# Side-chain requirements for a minibinder against MGME1

The site examined on human mitochondrial genome maintenance exonuclease 1 (MGME1) poses a problem of mixed chemistry. Aromatic and aliphatic side chains lie among arginines, histidines and amides, so a binder must cover nonpolar surface without depriving polar groups of partners. The starting design, an 86-residue minibinder, met this surface with its first two helices. All structures and binding outcomes described here were computed rather than measured.

Target sequence: VPQNWFPIFNPERSDKPNASDPSVPLKIPLQRNVIPSVTRVLQQTMTKQQVFLLERWKQRMILELGEDGFKEYTSNVFLQGKRFHEALESILSPQETLKERDENLLKSGYIESVQHILKDVSGVRALESAVQHETLNYIGLLDCVAEYQGKLCVIDWKTSEKPKPFIQSTFDNPLQVVAYMGAMNHDTNYSFQVQCGLIVVAYKDGSPAHPHFMDAELCSQYWTKWLLRLEEYTEKKKNQ

Starting binder sequence: SPLEELLKEIEDLLKSVEWLLKEAEELYEKGSPWYALFLARMALDFAEEAARLAEETGNPELIRRAKELIERAKELIEEIERALKK

Backbone model:
Amino acid sequence: VPQNWFPIFNPERSDKPNASDPSVPLKIPLQRNVIPSVTRVLQQTMTKQQVFLLERWKQRMILELGEDGFKEYTSNVFLQGKRFHEALESILSPQETLKERDENLLKSGYIESVQHILKDVSGVRALESAVQHETLNYIGLLDCVAEYQGKLCVIDWKTSEKPKPFIQSTFDNPLQVVAYMGAMNHDTNYSFQVQCGLIVVAYKDGSPAHPHFMDAELCSQYWTKWLLRLEEYTEKKKNQ
Amino acid sequence: SPLEELLKEIEDLLKSVEWLLKEAEELYEKGSPWYALFLARMALDFAEEAARLAEETGNPELIRRAKELIERAKELIEEIERALKK
């Protein structure tokens, strides 16, 4: 049980955006600071099992590809993920329909993979937007806040070259989503809250993406686990 | 010794697979079948690696544990895949 428990939801906020809110999705800029990001907290608090499996996977990839081949592979995976997120931001932004889009971003198997998900996404409220939890002192950059099948979600987009998960990104995805959610719900830059999460895994070959919906109860359960990771991180920094 | 190091490596791998399967089972029970499937498939992959390494040692207990984890992962994967077809 975390010693510094804090609620994930804000009872002072509606789950419906204010009618006077702007029609353009929010994009709060990420600021340089000394407080930790969600991804840094998670990276610094990996369990021994997570570290072991990640290193094991890396060694198998190095055996298959060579050290230089592995470096090239990971660089390409990172670039494809970045391009995927850029394409999704462009597709989901109403202002981007008036601008030229990079055709190569749209000619991706990953984009094909998510088409059936995107038809169920509407009411985009935020894209690539910073969140900060001023009380718990952490920051993040969420991918998207939108309705999925009628429920307002924090949506996180992930890429995978095949059905096997890319280990580095799969252990803590639910914690990442709820950490962003909790920060947004208590961030003064936002006037509404979100109670559901969605993790969408897209595939390079265009196979249908897999959605992982998280309702409010599940989000609350993962929120407790996130708070424990944040508490562990804080203890490590206090002892340094 | 190289053998003692391999045995420890296999033991750590088996413990990590057990951890993965426990996480996958909990996710499945809590209504996250796609994410559970990811973890179960990862567990199967590592369990098969553990079995290959255990066979190299000839250690019957490590071989037995690895095969049990393979079957547990396969059963979980099949259950989740059947549920997702509905």

## The helical face and the binder's loop

The first candidate combined L13V, S16F and F46I. Binder L13 had rested on target F52, S16 on Q49 and L53, and F46 on L53, R56 and R60. The variant was predicted to engage the target less strongly than the starting design. No reliable pose emerged, leaving the cause unresolved.

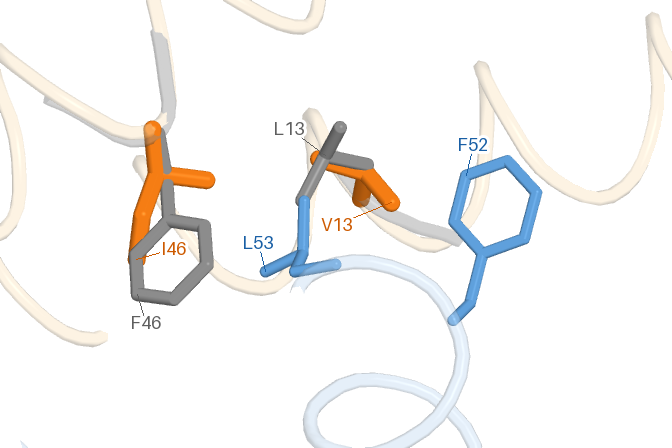
F46I and L13V near target F52 and L53, with the old binder overlaid on the new pose, old side chains gray, new ones orange and target residues blue. Here and below, any dashes link polar atoms that lie close in one sampled model; a bond that most other predictions lack is treated as absent in the text.

The next candidate carried E29K, S32D and R41E. Binder S32, in the loop between the helices, had grazed target F213 and L218, while E29 and R41 had no lasting contact. Following these substitutions, the binder was expected to bind less tightly than the start. It could not be placed with confidence, so no contact explained the loss.

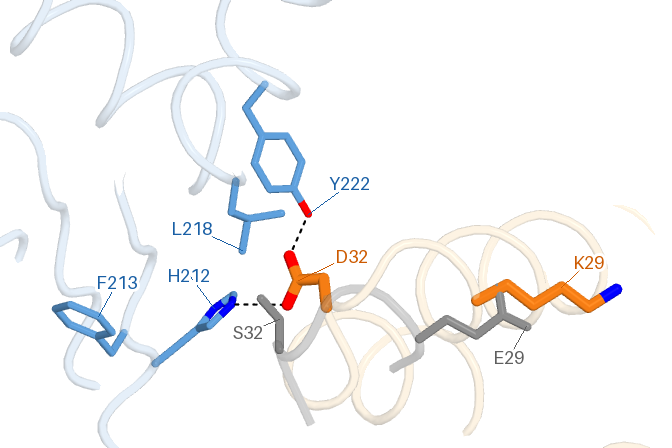
S32D and E29K near target H212, F213, L218 and Y222.

E29K and S32D were then combined with E9D, shortening a binder glutamate that had packed against target R56 in a salt bridge. This candidate was a stronger predicted hit than the start and became the best design so far. D9 kept the salt bridge and K29 found no steady partner, whereas D32 hydrogen-bonded to target H212 and Y222 and lay against L218 and Y222. These bonds plausibly drove the gain, and the contrast with the preceding candidate cast suspicion on R41E, although neither effect was isolated.

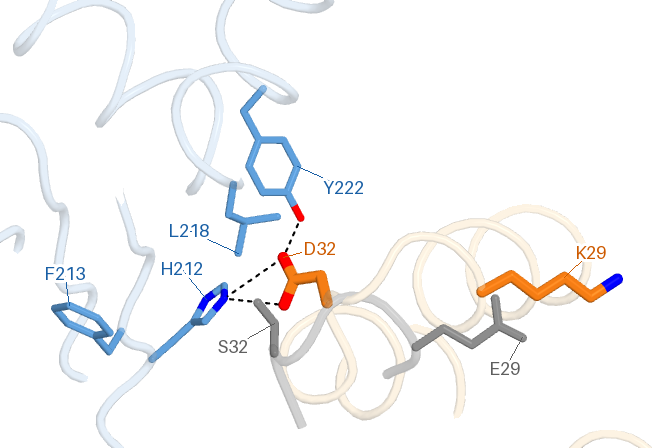
S32D and E29K with target H212, F213, L218 and Y222.

## The arginines and the histidine-bearing strand

S16M and F46Y altered a binder serine then touching target F52 and L53, and a phenylalanine touching L53, R56 and I167. The sequence containing them bound about as tightly in prediction as the best design so far and was not retained. Its pose differed, however: M16 met target I139, G140 and L141, while Y46 met V34, S37 and R40 and hydrogen-bonded to the backbone of I35 and S37. The result therefore said little about either residue's fit at the original site.

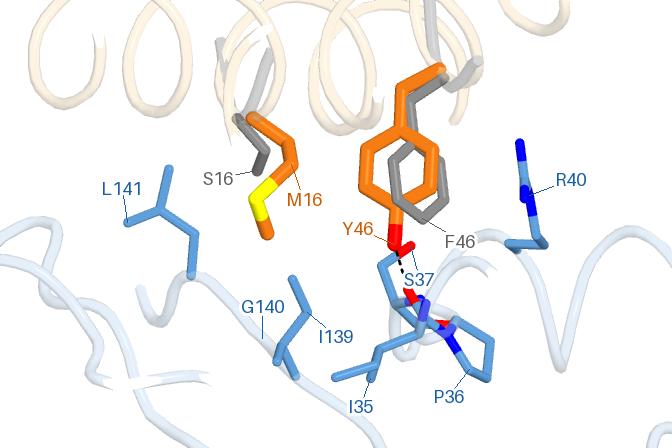
F46Y and S16M near target I35, S37, R40, I139 and L141, with the old binder overlaid on the new pose.

W34Q and E49R replaced a binder tryptophan lying on target H210 and H212, and a glutamate salt-bridged to R56 and R60. After these substitutions, the binder was predicted to bind far more loosely. No dependable pose was obtained. Removing a ring from the histidines and bringing positive charge toward the arginines were both plausible causes.

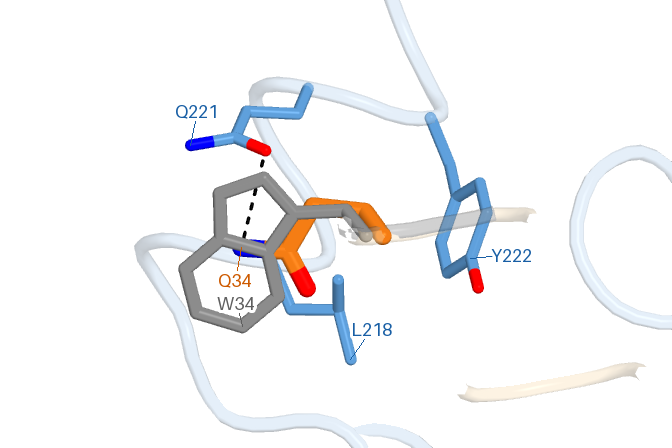
W34Q with target L218, Q221 and Y222, with the old binder overlaid on the new pose.

D9E restored the binder's original glutamate opposite target R56, while F38L replaced a ring resting on target P165 and T170. The variant was predicted to engage the target more strongly than the best design so far, and both substitutions were kept. E9 maintained the salt bridge, L38 only brushed T170, and binder L13 lost contact with R56. These contacts did not explain the improvement.

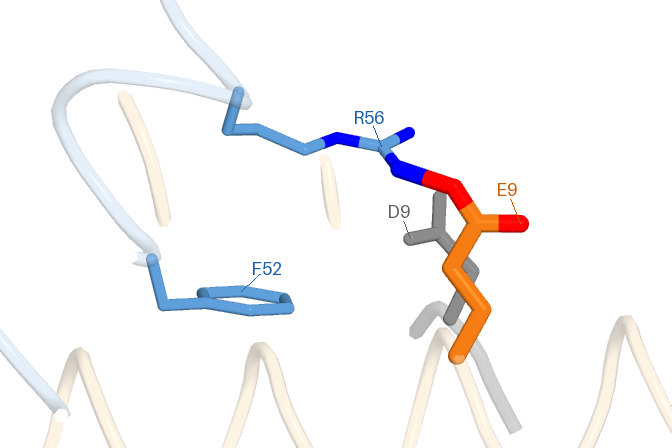
D9E beside target F52 and R56.

## The first helix and its neighbours

L27F enlarged a binder leucine lying on target Y222, and L38F returned the ring near T170. Following this pair, predicted binding was probably less tight. F27 reached target K225 as well as Y222, while F38 scarcely met T170. Any loss might simply have reflected undoing F38L, so position 27 could not be judged separately.

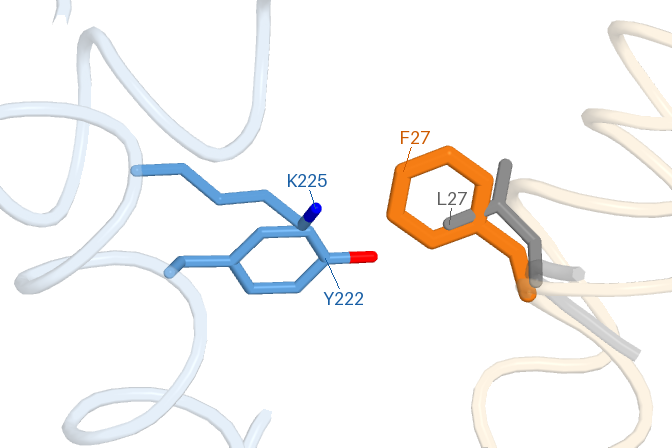
L27F beside target Y222 and K225.

L38F was also tested with W19F and K22E. Binder W19 had covered target T47, Q49 and Q50, whereas K22 had no persistent partner. This candidate was a far weaker predicted hit than the best design so far. F19 retained only Q49, E22 remained unengaged, and F38 rested on target P165. The smaller ring at position 19 probably could not replace the broad indole surface, though the other substitutions may have contributed.

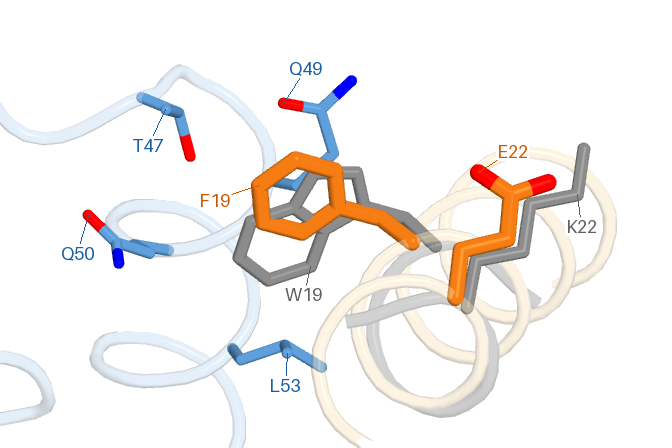
W19F and K22E near target T47, Q49, Q50 and L53.

K30M removed a binder lysine close to target K225, and W34F reduced the ring lying on target V201, H210 and H212. The sequence containing both bound more tightly in prediction and became the best design so far. M30 packed against target L218, Q221, Y222 and K225, with a backbone hydrogen bond to Q221, while F34 preserved the tryptophan's contacts. Binder E26 also gained a salt bridge to K225, and W19 reached target F171. Exchanging charge repulsion for nonpolar packing seemed the likeliest explanation, although K30M was never tested alone.

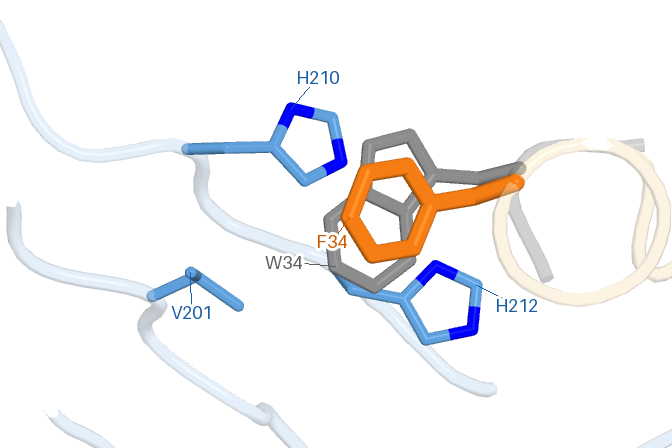
W34F against target V201, H210 and H212.

## The second helix and the patch around target T170

Y35F removed the hydroxyl from a binder tyrosine that hydrogen-bonded to target N173 and also touched T170, P174, I199 and H212. After this substitution, the binder was expected to bind much as before, and tyrosine was retained. F35 lost N173 but kept the other partners, suggesting that the hydrogen bond offered little net benefit.

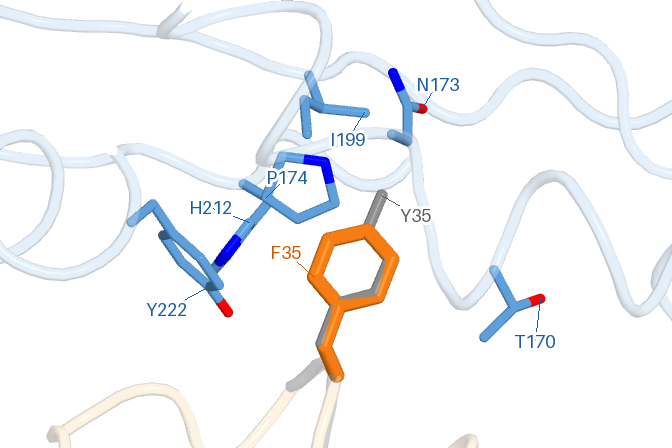
Y35F among target T170, N173, P174, I199 and H212.

L37A, L38W and L39M changed consecutive binder leucines: L37 had no stable contact, L38 lay on target T170, and L39 on F171. The variant was predicted to engage the target about as strongly as the best design so far and was set aside. W38 spread across I167, T170 and F171, M39 kept F171, and A37 remained unengaged. Binder M42 lost T170, so the added coverage may have been offset nearby.

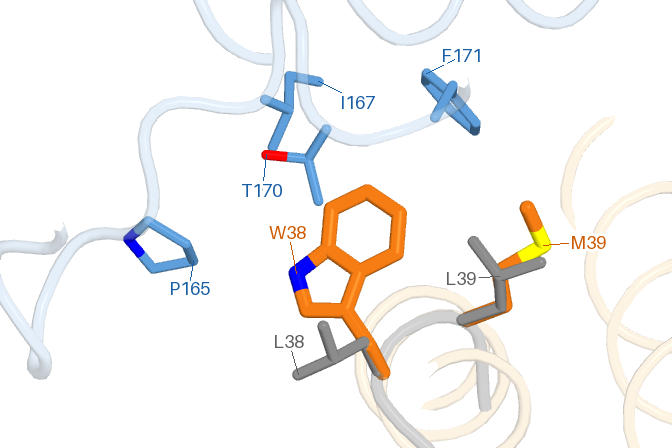
L38W and L39M near target P165, I167, T170 and F171.

## The basic patch and its nonpolar border

L37A was next combined with D12E and E49D. Binder D12 had touched target F52, while E49 had packed on R56 and formed salt bridges with R56 and R60. Following these substitutions, the binder was expected to bind more tightly, and all three were carried forward. E12 stayed on F52, A37 made no steady contact, and D49 kept the salt bridges while shifting its packing to R60. Binder F46 gained target W57 and lost R60. The shorter acid may have let the helices settle more favorably, but its contribution was not isolated.

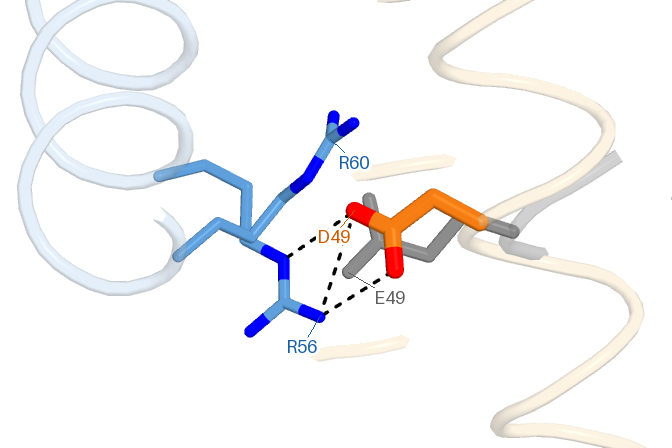
E49D beside target R56 and R60.

F46Y was then examined alone, adding a hydroxyl to the binder ring that contacted target L53, R56, W57 and I167. The candidate was a comparable predicted hit to the best design so far and was not adopted. Y46 kept only L53, and the salt bridge from binder D45 to target R60 disappeared. New contacts, including a salt bridge from binder E9 to R60, may have compensated.

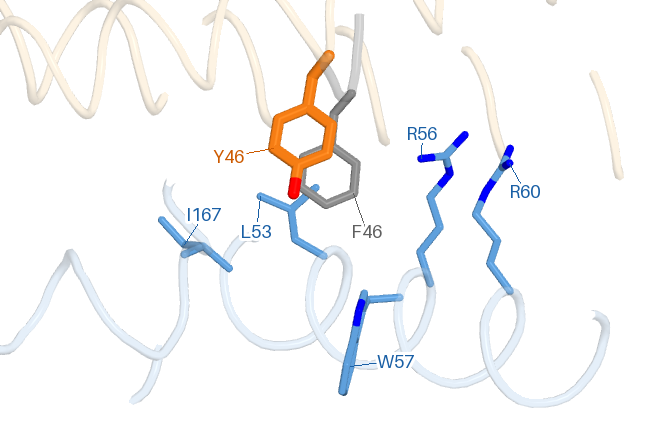
F46Y among target L53, R56, W57, R60 and I167.

M42L placed a branched side chain where the binder's methionine had touched target I167. The sequence containing it bound with essentially unchanged predicted tightness, so methionine remained. L42 met both I167 and F171, while binder F46 lost I167 and gained R60. Either nonpolar residue apparently suited this patch.

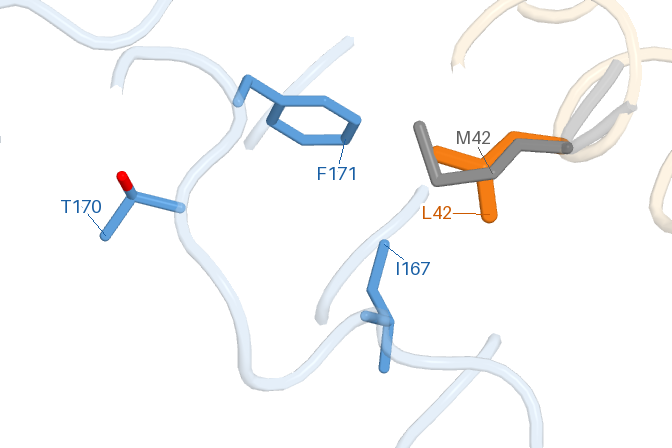
M42L near target I167, T170 and F171.

## The interface as a whole

The best design overall was the candidate that added D12E, L37A and E49D to the retained E29K, K30M, S32D, W34F and F38L. Its predicted binding was far better than that of the start, and its interface was modelled with confidence.

Final binder sequence: SPLEELLKEIEELLKSVEWLLKEAEELYKMGDPFYAALLARMALDFAEDAARLAEETGNPELIRRAKELIERAKELIEEIERALKK

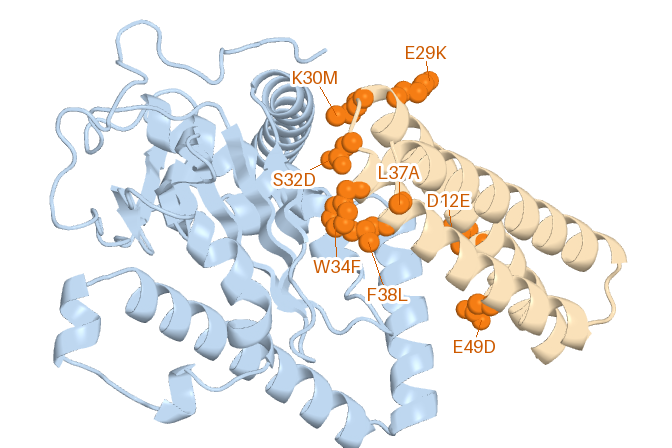
The final complex, with the target pale blue, the binder pale orange and side chains that differ from the start as orange spheres.

Along the binder's first helix and loop, the predictions favored tryptophan at 19 over target T47, Q49, Q50 and F171, with leucines at 13, 20 and 27 covering target F52, L53 and Y222. They also favored uncharged methionine at 30 and an acid at 26 beside target K225, and aspartate at 32 to accept hydrogen bonds from target H212 and Y222.

On the second helix, the preferred design set aromatic rings at 34 and 35 against the region around target H212, and acids at 45 and 49 against the basic patch of R56 and R60. Leucine sufficed at 38, methionine or leucine served at 42, and phenylalanine or tyrosine served at 35 and 46.

The features to avoid, all inferred from combined substitutions, were positive charge facing target R56, R60 or K225, a smaller ring at binder position 19, and loss of the ring at 34. Added bulk at 27 or 38 widened contact without improving predicted binding in the combinations tested.